Researcher: The target is a DUF7448 domain-containing protein.

Target sequence: MGNITFETLLGLTIARITGLEVGSDDVVLLTECGRTFRMHHYRDCCEDVHLADITGDVADLIGSPILRAEEATSDASADVSDSSGTWTFYKLATRKGYVDIRWLGESNGYYSEAVDFEEVK

Starting binder: NKNYKPISFSEADKIMKMTKDYLIKKGIKLTLKTHNKYLKILLKKHGFAYKYSPGVAKPVREKREAERRLLRQ

Modeller: All structures and binding effects here are predicted, not measured in a laboratory.

Researcher: In the binder, Met16 to Tyr comes with Arg69 to Lys. Met16 lies against target Tyr110 and Tyr111, while Arg69 grazes Asp116. Gain or loss?

Modeller: A large predicted loss. No reliable pose emerges, so contacts cannot explain it.

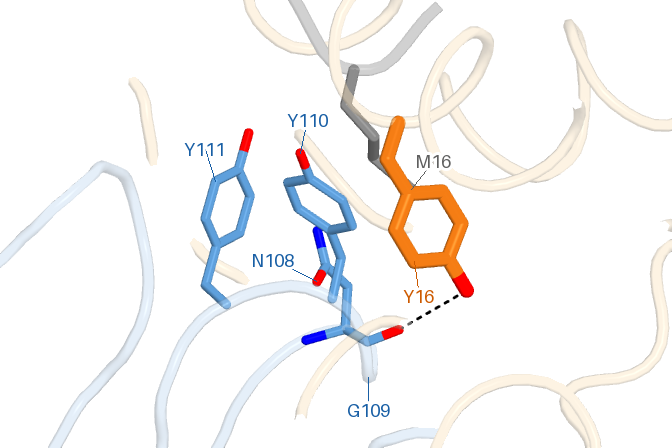
Met16 to Tyr beside target Tyr110 and Tyr111, with the old side chain gray, the new orange and target residues blue. Each close-up shows one of several predicted models, with close polar atoms joined by dashes; the text follows the consensus of the predictions, so the two can differ.

Researcher: Do Val60 to Leu, Arg61 to Tyr and Arg64 to Ile sacrifice binding? In helix 3, Val60 brushes target Tyr110, and the arginines form salt bridges with target Glu113 and Asp44 respectively.

Modeller: Yes, predicted strength falls sharply, with no dependable pose. Removing positive charges facing acidic partners is a plausible cause.

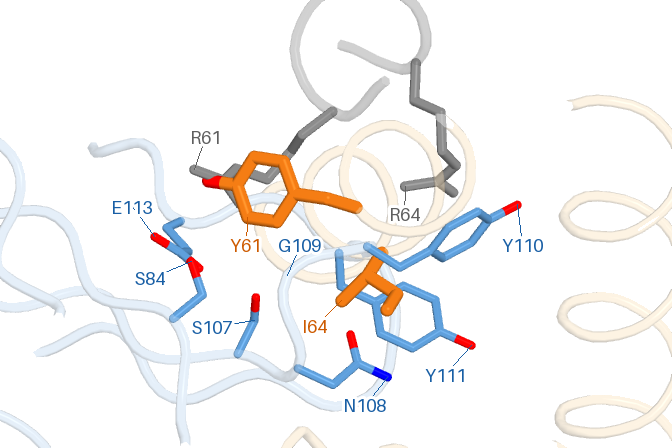
Arg61 to Tyr and Arg64 to Ile, overlaid on the earlier pose near target Tyr110 and Glu113.

Researcher: Take Leu32 to Val, Tyr52 to Ala and Arg64 to His. Leu32 contacts target Cys46, Glu106 and Ser107, Tyr52 hydrogen-bonds to Ser84, and Arg64 pairs with Asp44. Enhancing or reducing?

Modeller: Expected to be strongly reducing. Placement becomes uncertain, perhaps because each shorter side chain loses reach.

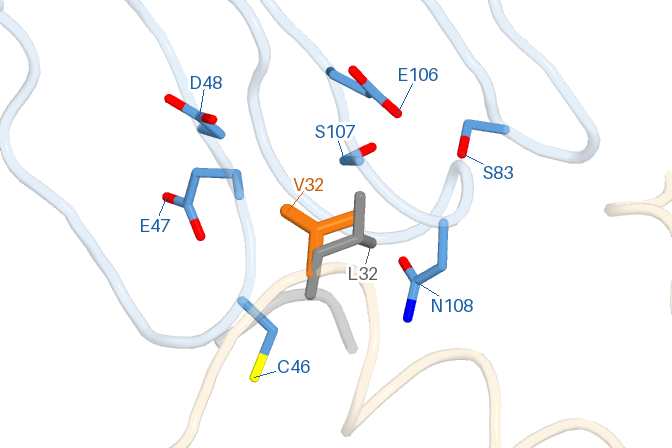
Leu32 to Val near target Cys46, Glu106 and Ser107.

Researcher: Would Met16 to Val, Tyr52 to Thr and Arg61 to Gln bind less well? The originals touch target Tyr110, Ser84 and Glu113 respectively.

Modeller: Yes, far less well in the prediction. Val16 retains packing and Thr52 hydrogen-bonds to target Tyr110. Neutral Gln61 reaches Glu113 but cannot form a salt bridge, which may contribute.

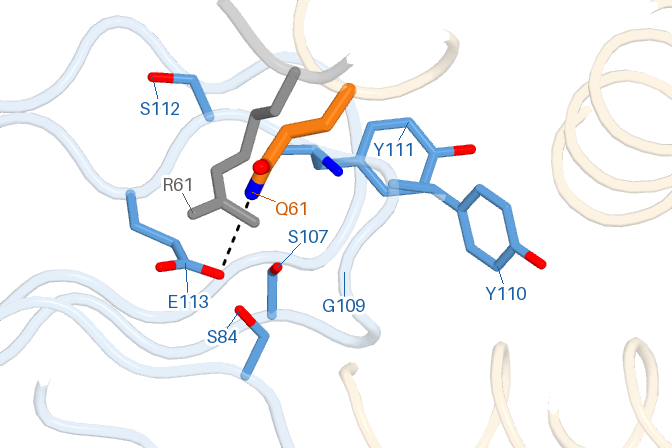
Arg61 to Gln near target Tyr111 and Glu113.

Researcher: Is binding preserved with Leu42 to Tyr, Pro54 to Val and Ala57 to Leu? Only Ala57 has a steady contact, with target Gly109.

Modeller: Preserved and improved, by prediction, so this becomes the baseline. Val54 meets target Asn108 and Leu57 adds Tyr110, while binder Tyr42 makes no lasting contact. Extra packing may help, though no mutation is isolated.

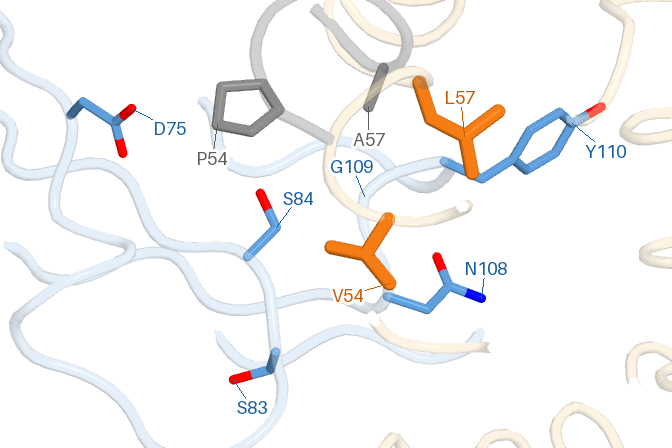
Ala57 to Leu and Pro54 to Val near target Asn108, Gly109 and Tyr110.

Researcher: Would you anticipate weaker binding from Thr31 to Gly, Val54 to Ala and Arg61 to His? Thr31 skims target Cys46, Val54 meets Asn108, and Arg61 spans Gly109 through Glu113.

Modeller: Yes, much weaker binding is anticipated, without a settled pose. Histidine, short and mostly neutral, probably substitutes poorly for arginine.

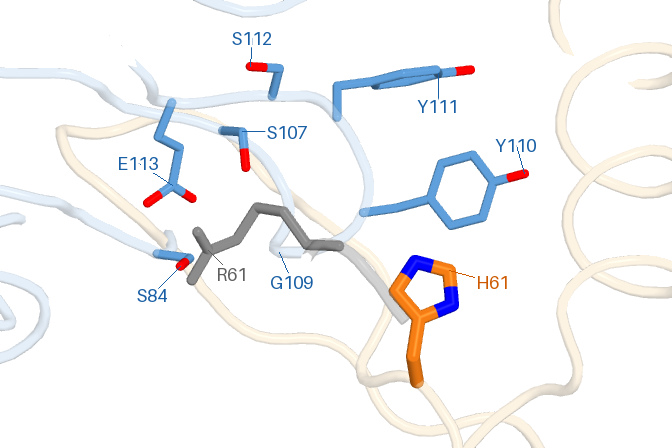
Arg61 to His, overlaid on the earlier pose near target Tyr110 and Glu113.

Researcher: Next come Asn36 to Thr, Arg61 to Lys and Arg64 to Lys. Asn36 grazes target Asp82 and Asn108, while both arginines make salt bridges and flank Tyr110. Gain or loss?

Modeller: Seemingly a large loss in predicted binding. Lys61 keeps target Glu113, but Lys64 loses Asp44 and both withdraw from Tyr110. Arginine's broad, flat tip may matter alongside its charge.

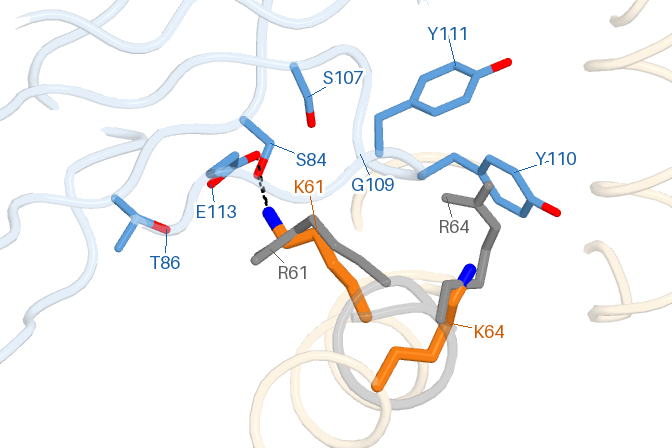
Arg61 to Lys and Arg64 to Lys near target Tyr110 and Glu113.

Researcher: Does Asn36 to Thr with Arg69 to Lys sacrifice strength? Asn36 only brushes target Asp82 and Asn108, and Arg69 now has no steady partner.

Modeller: No, predicted strength improves, and both carry forward. Thr36 makes no stable contact and Lys69 just grazes target Asn3, leaving the gain unexplained. It does suggest that the lysines caused the previous loss.

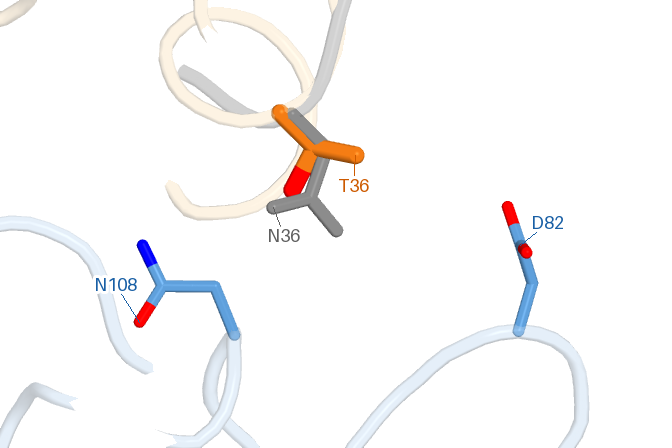
Asn36 to Thr near target Asp82 and Asn108.

Researcher: In helix 1, Ala12 brushes target Tyr110 and Lys20 rests on Cys45. Are Ala12 to Ser and Lys20 to Met enhancing or reducing?

Modeller: Expected to reduce affinity greatly. Met20 keeps target Cys45, but binder Met16 loses Tyr111. Dropping a positive charge beside an acidic loop might also hurt.

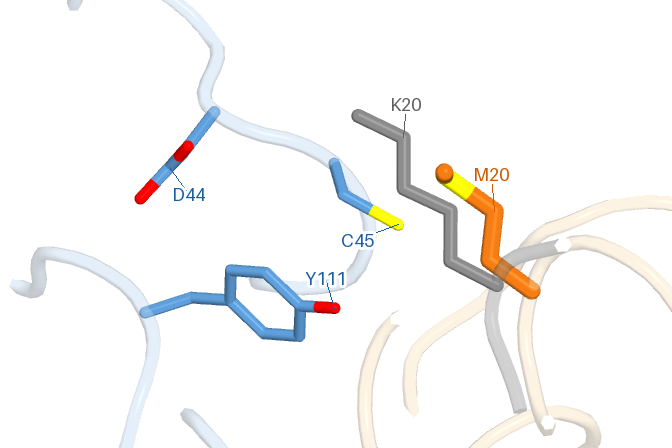
Lys20 to Met near target Asp44 and Cys45.

Researcher: Would Leu30 to Ile, Val54 to Asn and Gln73 to Arg bind less well? Leu30 contacts target Arg43, Cys45 and Cys46, Val54 touches Ser84 and Asn108, and Gln73 skims Met1.

Modeller: Yes, far less well, the model predicts. Without a trustworthy pose, the cause stays open.

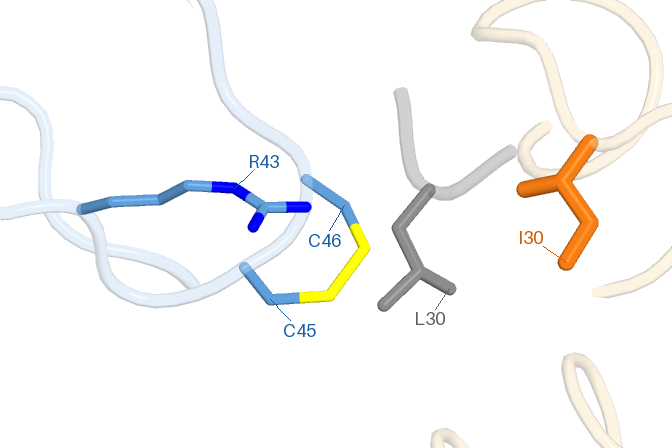
Leu30 to Ile, overlaid on the earlier pose near target Arg43, Cys45 and Cys46.

Researcher: Is binding preserved with Leu30 to Ile, His35 to Asp and Tyr50 to Phe? Leu30 covers target Cys45 and Cys46, His35 hydrogen-bonds to Asn108 and Tyr111, and Tyr50 to Asp82's backbone.

Modeller: No, predicted binding is greatly reduced. Ile30 keeps only Cys46, Asp35 only Asn108, and Phe50 no steady partner. Losing the histidine ring and tyrosine hydroxyl probably contributes.

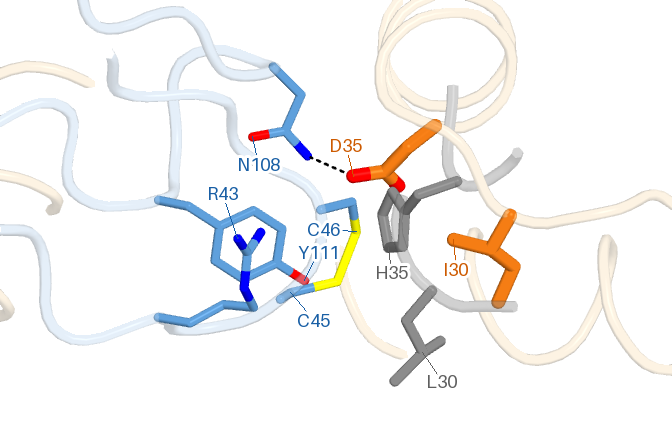
His35 to Asp and Leu30 to Ile near target Cys46, Asn108 and Tyr111.

Researcher: Would you anticipate weaker binding from Met16 to Tyr with Ser53 to Ala? Met16 touches target Asn108, Tyr110 and Tyr111, while Ser53 has no regular partner.

Modeller: No, comparable binding is anticipated, and the baseline stays. Tyr16 hydrogen-bonds to target Asn108's backbone, but it loses Tyr111, and binder His35 loses its hydrogen bond there. These changes may cancel.

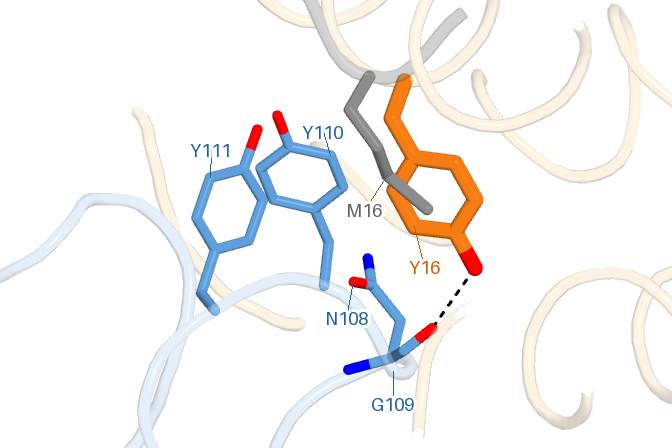
Met16 to Tyr near target Asn108, Tyr110 and Tyr111.

Researcher: Consider Lys20 to Arg, Glu65 to Leu and Gln73 to Asn. Lys20 touches target Cys45, Glu65 contacts Ser112 and hydrogen-bonds to Glu113's backbone, and Gln73 grazes Met1. Gain or loss?

Modeller: A large computed loss. Arg20 keeps target Cys45 and Leu65 keeps Ser112, but leucine's side chain cannot hydrogen-bond, a possible cost.

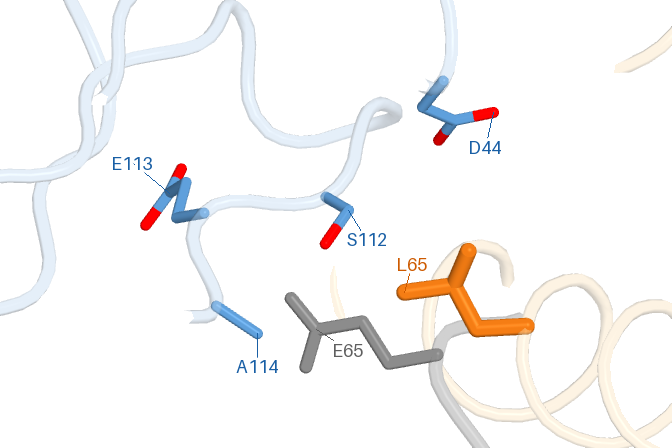
Glu65 to Leu near target Ser112 and Glu113.

Researcher: Do Met16 to Val, Arg61 to Glu and Lys69 to Arg sacrifice strength? Met16 lies along the target's Asn108 loop, Arg61 pairs with Glu113, and Lys69 brushes Asn3.

Modeller: Yes, heavily, according to the prediction, although Arg69 gains a salt bridge to target Asp116. Val16 retains only Tyr110, and Glu61 presumably repels Glu113.

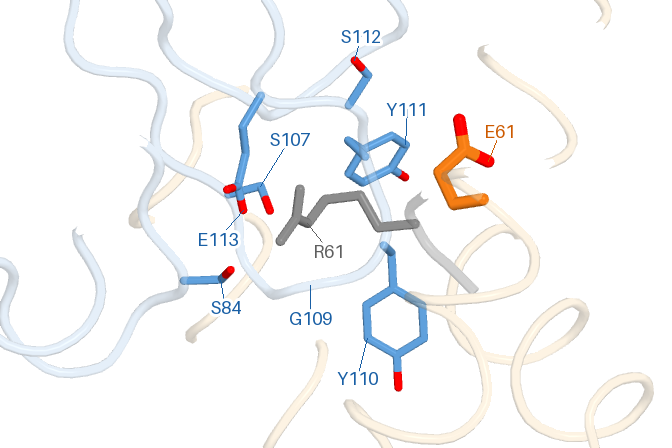
Arg61 to Glu near target Tyr111 and Glu113.

Researcher: Now Met16 to Tyr and Ser53 to Ala join Leu57 to Ala. Met16 contacts target Asn108, Tyr110 and Tyr111, Ser53 nothing steadily, and Leu57 touches Gly109. Enhancing or reducing?

Modeller: Expected to enhance affinity, making this the baseline. Tyr16 hydrogen-bonds to both target Asn108 and Tyr111, and binder His35 keeps its Tyr111 bond. Only Ala57 distinguishes this from the earlier tied candidate, so its smaller size may let the target loop settle beside Tyr16.

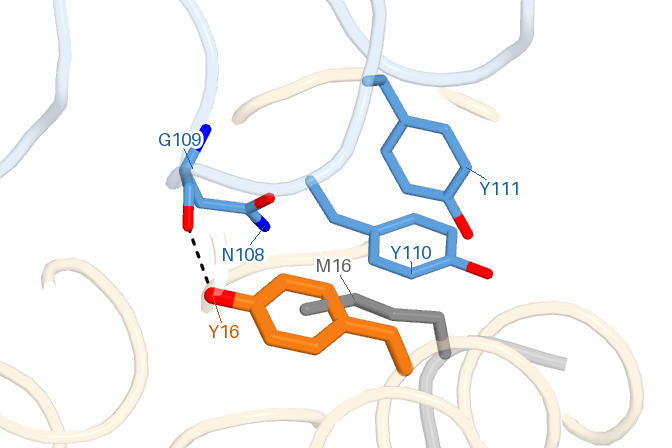
Met16 to Tyr beside target Asn108 through Tyr111.

Researcher: Would Leu32 to Gln, Val54 to His and Lys58 to Thr bind less well? Leu32 covers target Glu106 through Asn108, Val54 meets Asn108, and Lys58 skims Asp75 and Gly109.

Modeller: Yes, predicted binding is far poorer, with no convincing pose. Polar replacements may disrupt the packing around target Asn108.

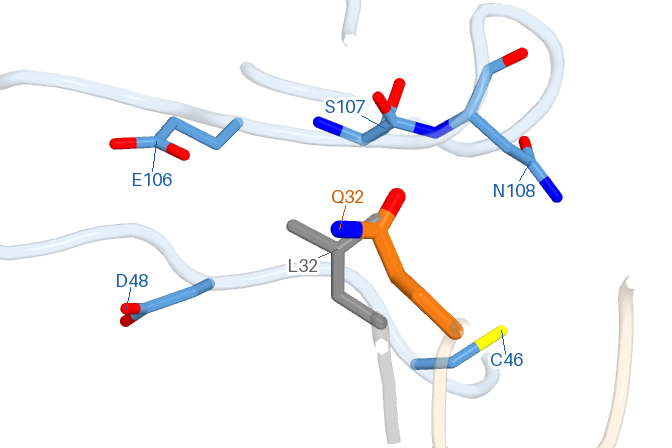
Leu32 to Gln near target Glu106, Ser107 and Asn108.

Researcher: Is binding preserved with Lys58 to Tyr, Arg61 to Lys and Glu65 to Leu? Lys58 grazes target Asp75 and Gly109, Arg61 spans Gly109 through Glu113, and Glu65 hydrogen-bonds to Ser112.

Modeller: No, it drops steeply in the model. Lys61 keeps its salt bridge but abandons target Gly109 through Ser112, and Leu65 loses the hydrogen bond. Again, charge alone seems insufficient.

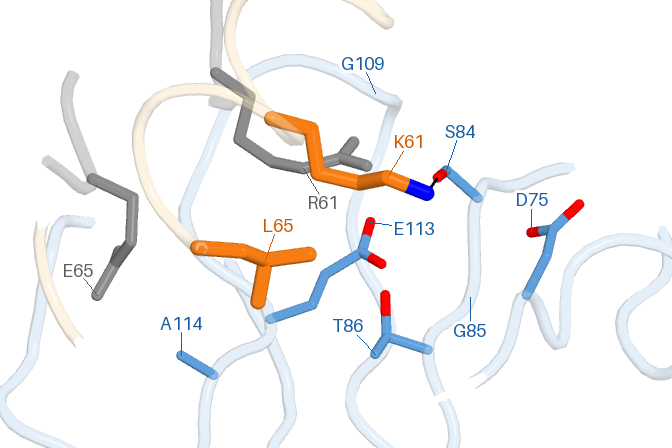
Arg61 to Lys and Glu65 to Leu near target Ser84, Glu113 and Ala114.

Researcher: Would you anticipate weaker binding from Leu30 to Val, Leu32 to His and Arg61 to Gln? The originals contact the target around Cys45, Ser107 and Glu113 respectively.

Modeller: Yes, much weaker binding is anticipated, and placement is unreliable. Several central contacts are altered together, so blame cannot be assigned.

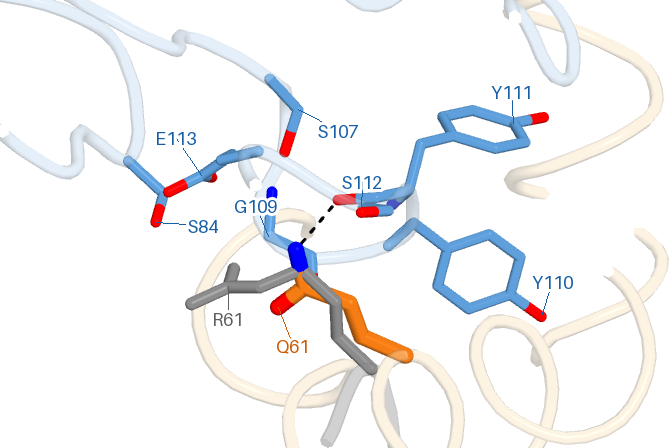
Arg61 to Gln near target Tyr110 and Glu113.

Researcher: Take Leu30 to Ile with Lys51 to Ala. Leu30 rests on target Cys45 and Cys46 and makes a backbone hydrogen bond with Arg43, while Lys51 brushes Asp82. Gain or loss?

Modeller: A clear predicted loss. Ile30 keeps only Cys46, and binder His35 loses target Tyr111. Isoleucine's branching near the backbone may fit poorly, though Ala51 could contribute.

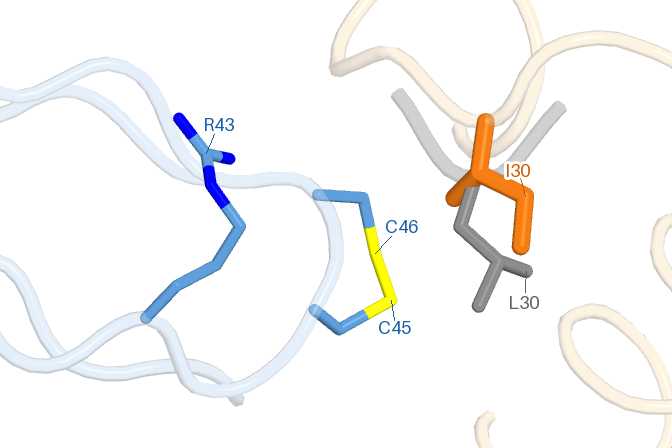
Leu30 to Ile near target Arg43, Cys45 and Cys46.

Researcher: Which design is best overall?

Modeller: The one carrying Tyr16, Thr36, Tyr42, Ala53, Val54 and Lys69, with Ala57 restored. It is predicted to bind far better than the start, with a confident interface.

Final binder: NKNYKPISFSEADKIYKMTKDYLIKKGIKLTLKTHTKYLKIYLKKHGFAYKYAVGVAKPVREKREAERKLLRQ

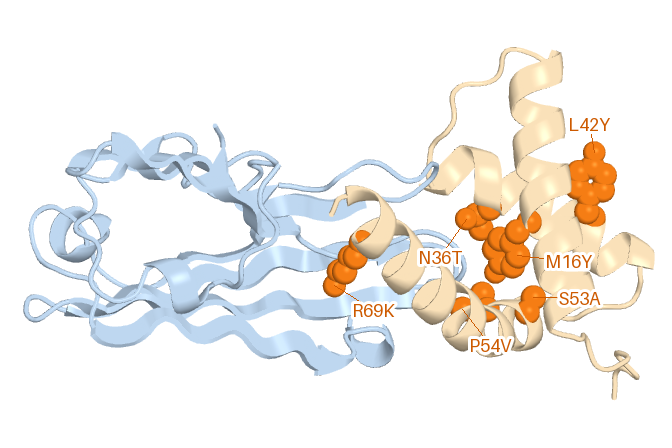
The final complex, with the target pale blue, the binder pale orange and side chains differing from the start as orange spheres.

Researcher: What does this target want from a binder?

Modeller: The predictions favor surrounding the target's Asn108 to Glu113 loop while holding its Asp44 to Cys46 stretch. On the binder, that means Arg61 and Arg64 for salt bridges and broad packing, and Leu30, Leu32 and Val54 for nonpolar contact. His35, Tyr50 and Glu65 supply hydrogen bonds, and Tyr16 does best with a small Ala57.

They disfavor replacing either arginine, even with lysine, swapping out those leucines, placing acids at 35 or 61, or removing those hydrogen-bonding groups. Mutations came in groups, so most of these preferences are inferences, and context matters: Tyr16 and Lys69 fare badly together in the starting binder, yet both belong to the best design.